Editing an antibody Fv against NrdH-redoxin

The starting design is an antibody Fv that sits across the loops and neighbouring helices of bacterial NrdH-redoxin. All structures and binding outcomes here are in silico predictions, with nothing measured.

Target: MIKAADTQITMYGTNWCPDCIRAKVIMRRLNVAYIEIDVDQDRSGYEIVVKHNGGKRVVPTIFFPDGSVLVEPSNKALTEKLFELGLVKGS

Starting design: VH: DVKLQESGGGLVQPGGSLKLSCAASGFTIDDAYMSWVRQTPEKRLEWVAYISYSTDRKYYPDTVKGRFTISRDNAKNTLYLQMNSLKEDTAMYYCARPGTSYDSGYGMDVWGAGTTVTVSS VL: DIQMTQSPSSLSASLGGKVTITCKASQDLFNILAWYQHKPGKGPRLLIHYASNRAPGIPSRFSGSGSGRDYSFSISNLEPEDIATYYCLQVADYLTFGGGTKLEIK

In silico complex, binder last:
Amino acid sequence: MIKAADTQITMYGTNWCPDCIRAKVIMRRLNVAYIEIDVDQDRSGYEIVVKHNGGKRVVPTIFFPDGSVLVEPSNKALTEKLFELGLVKGS
Amino acid sequence: DVKLQESGGGLVQPGGSLKLSCAASGFTIDDAYMSWVRQTPEKRLEWVAYISYSTDRKYYPDTVKGRFTISRDNAKNTLYLQMNSLKEDTAMYYCARPGTSYDSGYGMDVWGAGTTVTVSS
Amino acid sequence: DIQMTQSPSSLSASLGGKVTITCKASQDLFNILAWYQHKPGKGPRLLIHYASNRAPGIPSRFSGSGSGRDYSFSISNLEPEDIATYYCLQVADYLTFGGGTKLEIK
Repeated sequence: MIKAADTQITMYGTNWCPDCIRAKVIMRRLNVAYIEIDVDQDRSGYEIVVKHNGGKRVVPTIFFPDGSVLVEPSNKALTEKLFELGLVKGS
Repeated sequence: DVKLQESGGGLVQPGGSLKLSCAASGFTIDDAYMSWVRQTPEKRLEWVAYISYSTDRKYYPDTVKGRFTISRDNAKNTLYLQMNSLKEDTAMYYCARPGTSYDSGYGMDVWGAGTTVTVSS
Repeated sequence: DIQMTQSPSSLSASLGGKVTITCKASQDLFNILAWYQHKPGKGPRLLIHYASNRAPGIPSRFSGSGSGRDYSFSISNLEPEDIATYYCLQVADYLTFGGGTKLEIK
């Protein structure tokens, strides 16, 4: 998949969520760009998260360019995913 | 009125067990991230358990991992801390909730008054 | 794990005066740091969140500043009710408290 959007990460979350904060901090430290959708302010984002998670509002839900999704990932799982996809490139 | 009330503290021998409770009122515990924080006799504050609201994922620092279990009962609106194999765990134990608004959302804004656990031979 | 170093461990000041407490983190917190007041027999009280934002109902004589790894907290116009222990808390990666600062009013 070689499109401009193939490097885009979309995180569905909220600013007050500790798990969402932790995920954002990891991506910021690794210089990985992402789009954040606040599911408490964006109805279509809320619907995407609920549909993906069996009717539950589960945040963070993170969509990756390869079509895979992580839900409430550990720091280790998120970091490994970013490296596996080659998204952690120089600064 | 949003309130948290801890209970279940007491005197216990090394190697013993206790289960702490934290009753919540004024909000639904199911909709909140919840944590246990303790204050040691040296007046240090330490996080000891954290549970997410969405999938009940549970997180612990290495000092208590394998010995402590956080859980909740949504029907009773109550958070629990099961503490096993007690050793250097004497402290005041607090339950806490992170803020739900921008004005307080980057800190724990609701705390109980605490319950004391004393581990002594 | 993020380490937090809080200074000083204790201090003594006069009524009406000003005190400043610092916290240094081992990593960039991106301003995701809070300040708490703790008095015996009560739960901790949130004073400042996001490094500089006062929590609801907190007087303007309490203030916070800083960025990156270096953060400061100040109390001006000290009052007797300010006798307490103060803690910083990072929330950027789980939770780590600073070691605390015991404030006495002489």

Numbering is sequential along each chain, not an antibody scheme. Heavy-chain Y33 and Y50 meet the target's W16–D19 stretch, and both hydrogen-bond to its D19. Heavy-chain Y53, T55 and R57, in CDR-H2, lie along target loop residues R57–V59 and E72. Heavy-chain Y106 and light-chain I32 share target I21. Further along that helix, light-chain Y94 meets target R22, light-chain F30 covers target V25, R28 and R29, and light-chain Q27 and D28 hydrogen-bond to R29. Light-chain D93 hydrogen-bonds to target N75.

Each step edits the template, meaning the best design so far.

1. Heavy-chain R57K and light-chain Y94F are evaluated together, and the result is a tighter predicted binder than the template. The lysine keeps the arginine's hydrogen bond to the backbone of target E72, and the phenylalanine still rests against target R22, which needs no hydroxyl. Elsewhere, heavy-chain Y102 gains contacts with target N15 and D38, while heavy-chain Y33 and Y53 lose hydrogen bonds. The contacts don't clearly explain the gain, and neither edit can take sole credit. Both are carried forward.

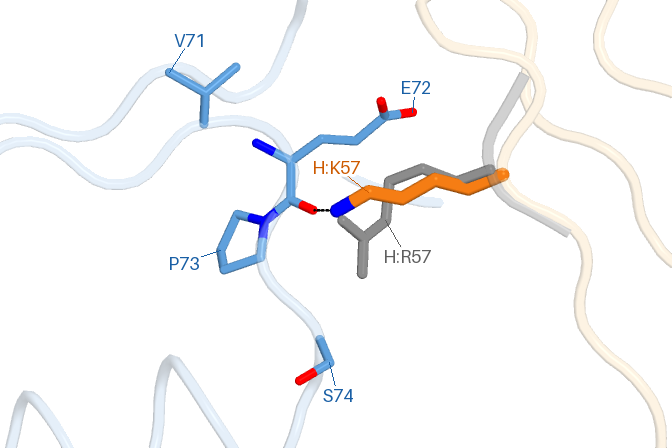
Heavy-chain R57K beside target V71, E72, P73 and S74, with the old side chain gray, the new one orange and target residues blue. In every panel, a dashed line is a polar contact in that particular model; the text goes by what most predictions agree on, which may be fewer bonds.

2. Let's talk about heavy-chain T100N, which leaves predicted binding about the same. The CDR-H3 threonine only grazes target W16, whereas asparagine settles against it. That closer fit apparently adds little, and the template stays.

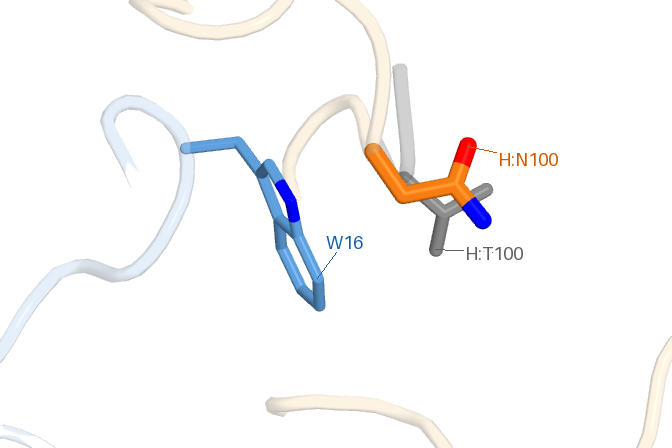
Heavy-chain T100N next to target W16.

3. Computationally, the binder carrying heavy-chain Y59D and T100L binds comparably to the template. The tyrosine skims target D19 and R22, and the aspartate brings a like charge near D19. Heavy-chain K57 gains a salt bridge to D19, but nears the positive target R22 and loses its bond to the target E72 backbone, so these effects may cancel. Leucine, like threonine, only brushes target W16. Neither edit is kept.

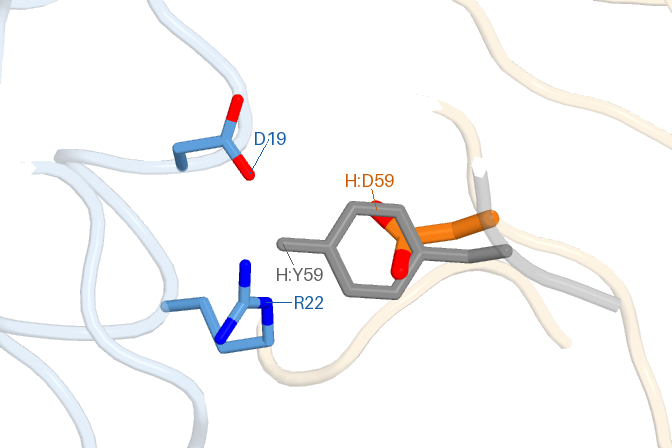
Heavy-chain Y59D with target D19 and R22.

4. With heavy-chain Y33R, the binder is predicted to underperform the template by a wide margin. The CDR-H1 tyrosine lies over target W16, C17 and P18. Arginine trades that for salt bridges to target D19 and E72 and a bond to the V59 backbone, while heavy-chain Y50 loses touch with target P18. Burying a long charged side chain may cost more than the bridges repay. The edit is dropped.

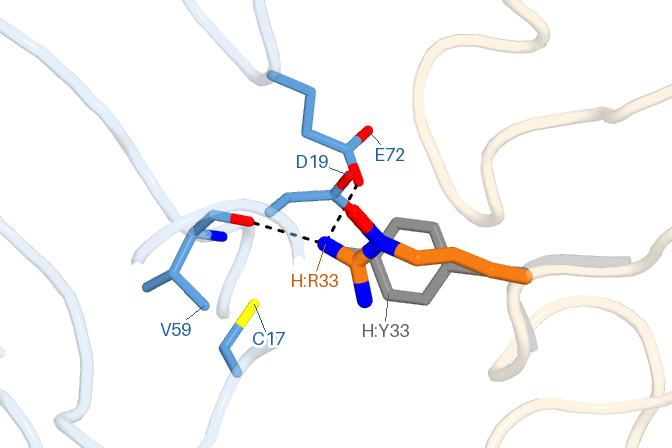
Heavy-chain Y33R among target C17, D19, V59 and E72, with the old binder laid onto the new pose.

5. If heavy-chain Y33S is tested, it is expected to come out level with the template. Serine gives up the ring's contacts with target W16 and C17, but keeps P18 and hydrogen-bonds to D19. The ring therefore looks dispensable, suggesting that arginine's trouble is its charge or length. The tyrosine stays.

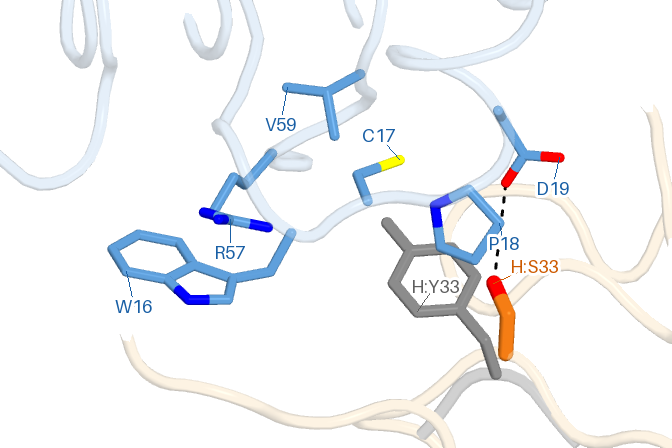
Heavy-chain Y33S with target W16–D19, R57 and V59.

6. Carrying heavy-chain Y50F, the binder is predicted to bind worse than the template. Phenylalanine still touches target P18, but the contact and hydrogen bond with target D19 disappear. Since the edit removes only a hydroxyl, that bond to the carboxylate probably matters. The template is unchanged.

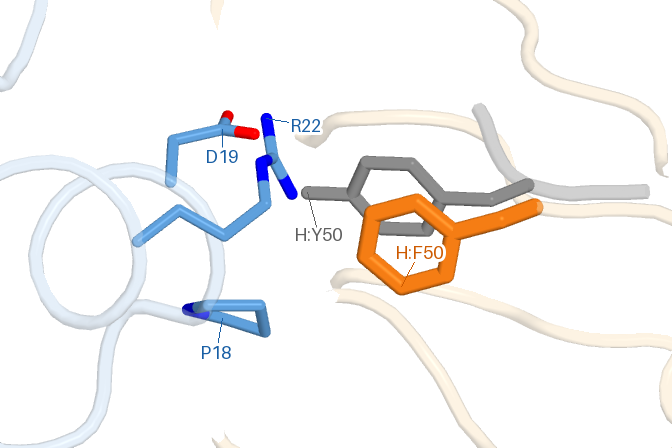
Heavy-chain Y50F near target P18, D19 and R22.

7. Heavy-chain Y50W and Y59H are under evaluation here, and they give a looser predicted binder than the template. Tryptophan also keeps target P18 and loses the bond to D19, while histidine stays as peripheral to target D19 and R22 as the tyrosine it replaces. The missing bond is the likelier cause, although the pairing prevents a firm verdict. Both edits are discarded.

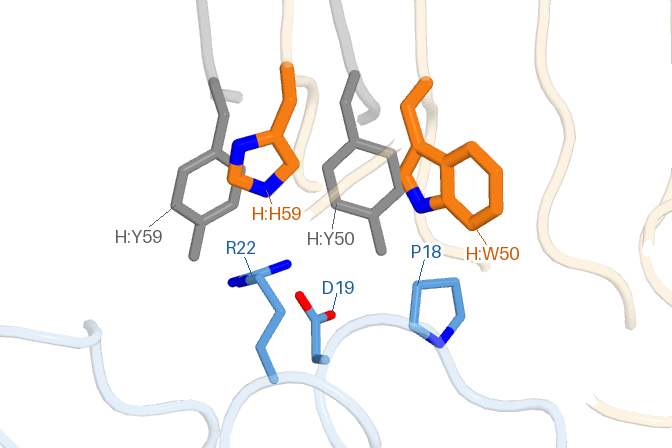
Heavy-chain Y50W and Y59H facing target P18, D19 and R22.

8. Consider light-chain I32A, which makes little difference to modelled binding. The CDR-L1 isoleucine leans on target I21, and alanine hardly reaches it. This hydrophobic contact seems to contribute little by itself. The template keeps isoleucine.

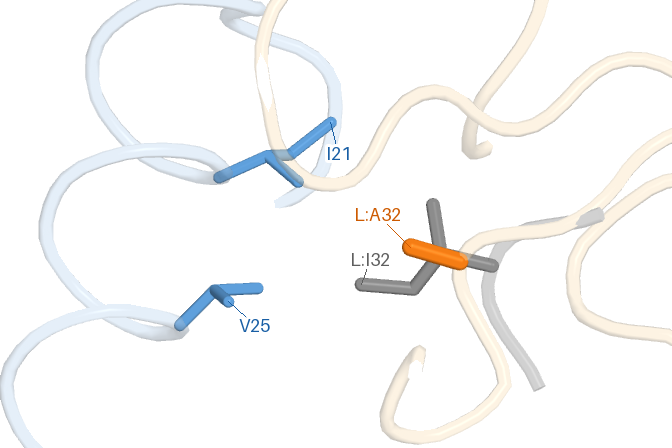
Light-chain I32A beside target I21 and V25.

9. Computationally, heavy-chain Y50I compares unfavorably with the template. Isoleucine retains target P18 but cannot hydrogen-bond to D19, and heavy-chain T55 loses target E72. Heavy-chain K57 and Y59 both pick up D19 without rescuing the design, which again suggests a preference for tyrosine here. The edit is dropped.

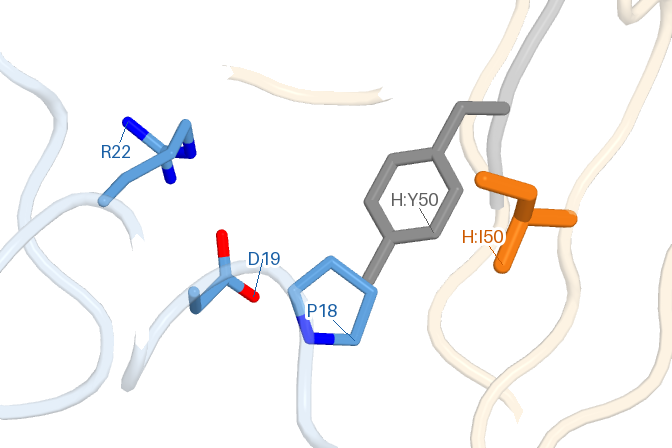
Heavy-chain Y50I with target P18, D19 and R22.

10. Assessed with heavy-chain S52R and K57H, the binder falls far below the template in predicted binding. Serine hydrogen-bonds to target E72, whereas arginine forms salt bridges to D19 and E72 and bonds to the target V59 backbone. Histidine loses the lysine's bond to the E72 backbone, and heavy-chain T55 loses its E72 bond too. The arginine has the same polar partners as in step 4, hinting that this spot suits it poorly, but either edit could be responsible. Neither is kept.

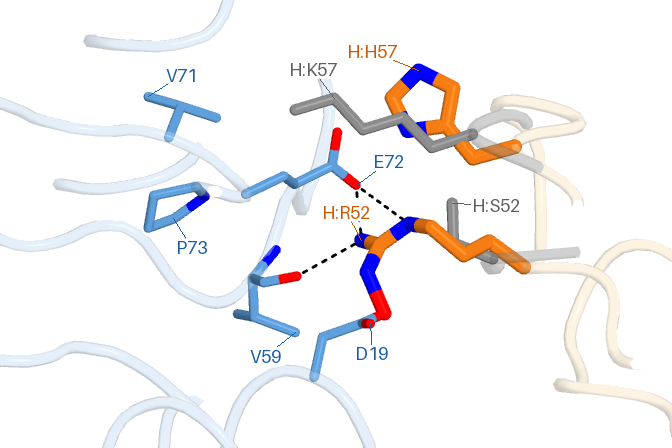
Heavy-chain S52R and K57H among target D19, V59 and V71–P73.

11. If heavy-chain Y106L and light-chain I32Y are tested together, they are expected to come out ahead of the template. Both original residues rest on target I21. The leucine now only skims target N15, W16 and I21, while the new tyrosine spans I21 and V25, a helical turn apart. Broader cover of that hydrophobic patch plausibly helps, though this step cannot separate the edits. Both enter the template.

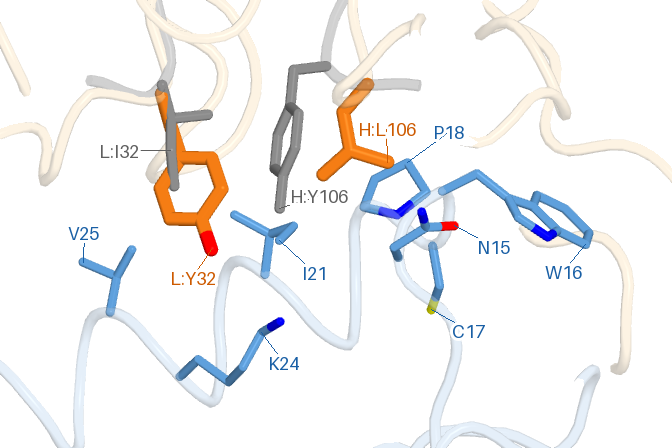
Light-chain I32Y and heavy-chain Y106L with target N15–P18, I21, K24 and V25.

12. Carrying light-chain Y32V, the binder has weaker predicted binding than the template. Valine holds target I21 but falls short of V25, and no other contacts change. This isolates the tyrosine's value in the current template and suggests that its reach is the reason. It stays.

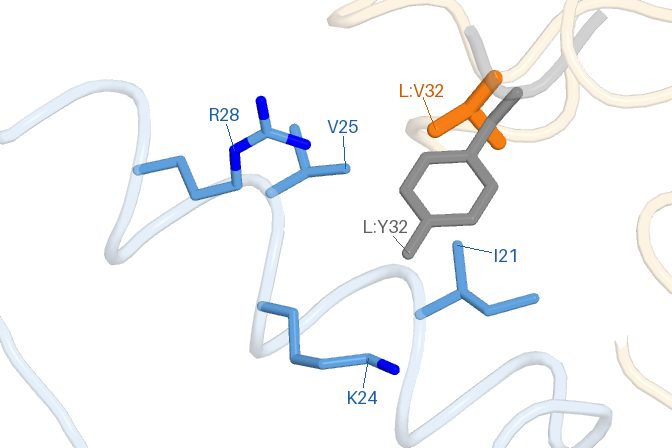
Light-chain Y32V against target I21, K24, V25 and R28.

13. The edit being evaluated is light-chain D93F, and it yields a far looser predicted binder than the template. The CDR-L3 aspartate sits against target R22 and hydrogen-bonds to N75. Phenylalanine touches both and adds target I26, but loses the bond and removes a negative charge beside an arginine. Polar complementarity appears to outweigh extra surface here, and the edit is dropped.

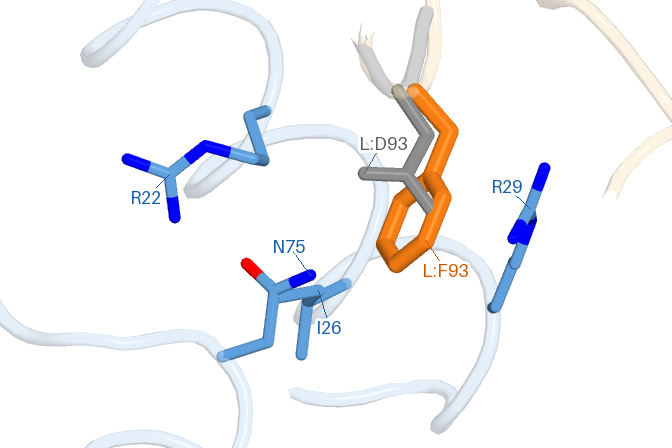
Light-chain D93F among target R22, I26, R29 and N75.

14. Let's talk about light-chain L95Y, which helps predicted binding. The leucine has no steady target contact, and tyrosine only brushes target P18. Heavy-chain Y33 regains its contact and hydrogen bond with target D19, and heavy-chain T55 meets target V58, while heavy-chain Y50 and light-chain D93 lose some packing. Direct contact doesn't explain the gain, so the effect may be indirect. The edit joins the template.

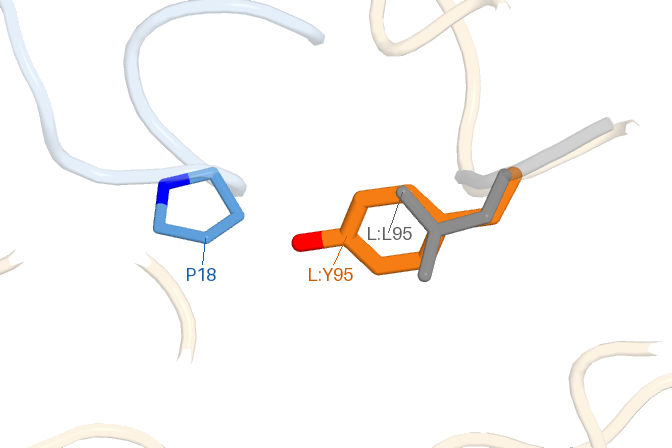
Light-chain L95Y near target P18.

15. Computationally, the binder with heavy-chain T100S and light-chain Y32L binds less well than the template. Serine, like threonine, scarcely meets target W16. Leucine keeps target I21 but loses V25, and heavy-chain Y33 also lets go of target D19. The parallel with valine in step 12 points to the light-chain edit without proving it. Neither is kept.

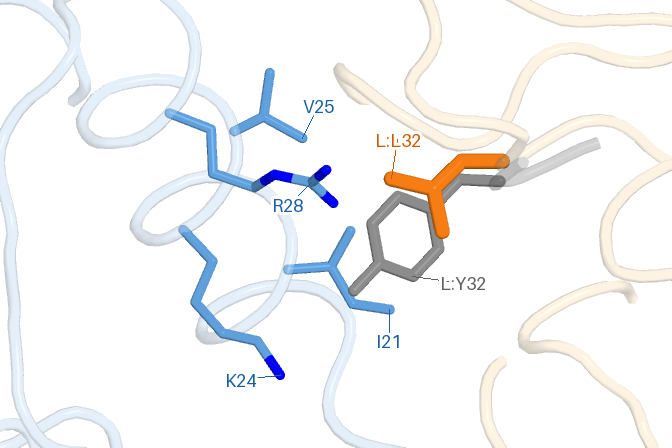
Light-chain Y32L beside target I21, K24, V25 and R28.

16. Assessed with heavy-chain Y102G and light-chain A92M, the binder is predicted to underperform the template. Glycine gives up most of the tyrosine's contact with target N15 and may loosen CDR-H3, where heavy-chain L106 loses target W16. Methionine meets target V25 just as alanine does, gaining no partner for its bulk. Either edit could be at fault, and both are discarded.

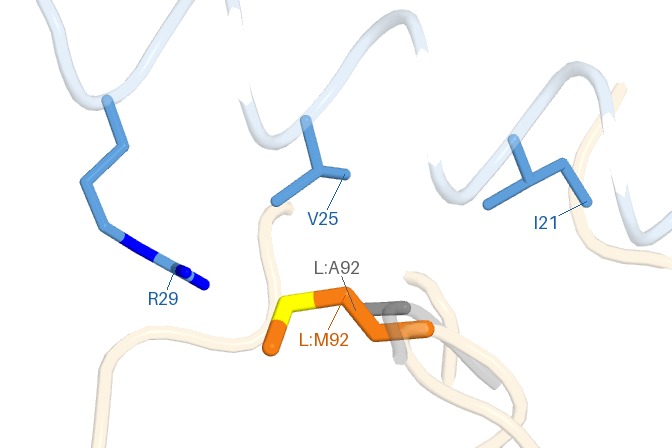
Light-chain A92M with target I21, V25 and R29.

17. If heavy-chain T55R is tested, the prediction is a tie with the template. Threonine touches target V58 and hydrogen-bonds to E72. Arginine keeps V58, adds target V71 and forms a salt bridge with E72. This position seems to have room for arginine, but the charge pair brings no evident advantage, so threonine stays.

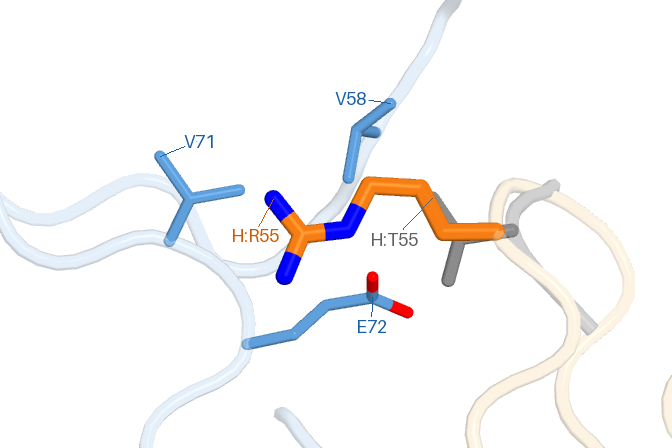
Heavy-chain T55R alongside target V58, V71 and E72.

18. Carrying heavy-chain S54L and T55N, the binder is predicted to bind like the template. Leucine extends the serine's contact with target V58 to target R57, while asparagine loses V58 but preserves the hydrogen bond to E72. Gains and losses may balance, and neither edit is kept.

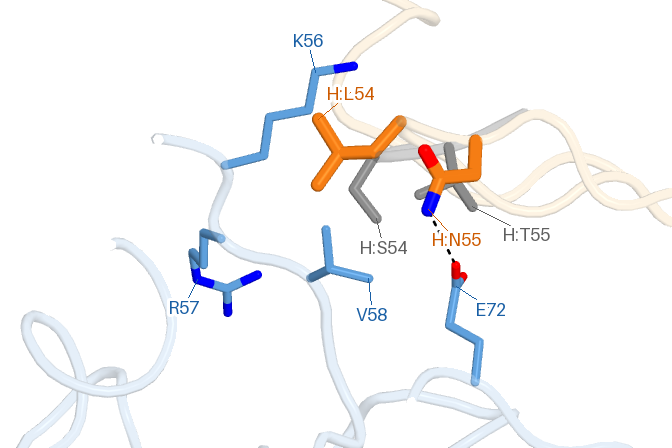
Heavy-chain S54L and T55N with target K56, R57, V58 and E72.

The best design overall is the template from step 14, carrying heavy-chain R57K and Y106L with light-chain I32Y, Y94F and L95Y. It is predicted to bind far better than the start, and its interface is modelled with confidence.

Final design: VH: DVKLQESGGGLVQPGGSLKLSCAASGFTIDDAYMSWVRQTPEKRLEWVAYISYSTDKKYYPDTVKGRFTISRDNAKNTLYLQMNSLKEDTAMYYCARPGTSYDSGLGMDVWGAGTTVTVSS VL: DIQMTQSPSSLSASLGGKVTITCKASQDLFNYLAWYQHKPGKGPRLLIHYASNRAPGIPSRFSGSGSGRDYSFSISNLEPEDIATYYCLQVADFYTFGGGTKLEIK

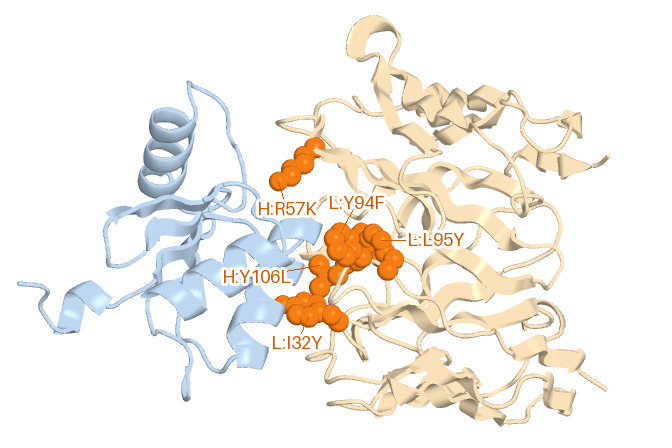
The final complex, with the target pale blue, the binder pale orange and side chains that differ from the start as orange spheres.

So what does this target want? On the heavy chain, the predictions favor neutral hydrogen-bond donors around the target's acidic residues: Y50 above all for target D19, with S52 and T55 serving target E72. Heavy-chain position 33 accepts tyrosine or serine, and positions 54, 55 and 100 look tolerant.

On the light chain, they favor a tyrosine at 32 that spans target I21 and V25, and an aspartate at 93 facing target N75. Tyrosine at light-chain 95 helps despite little direct contact. Light-chain Q27, D28 and F30 hold the helix around target R29, though no edit probes them.

The predictions argue against losing the heavy-chain Y50 hydroxyl, swapping light-chain Y32 for a smaller aliphatic residue, or putting a hydrophobic ring at light-chain 93. They also disfavor arginine at heavy-chain 33, and possibly 52, despite the salt bridges it forms with target D19 and E72.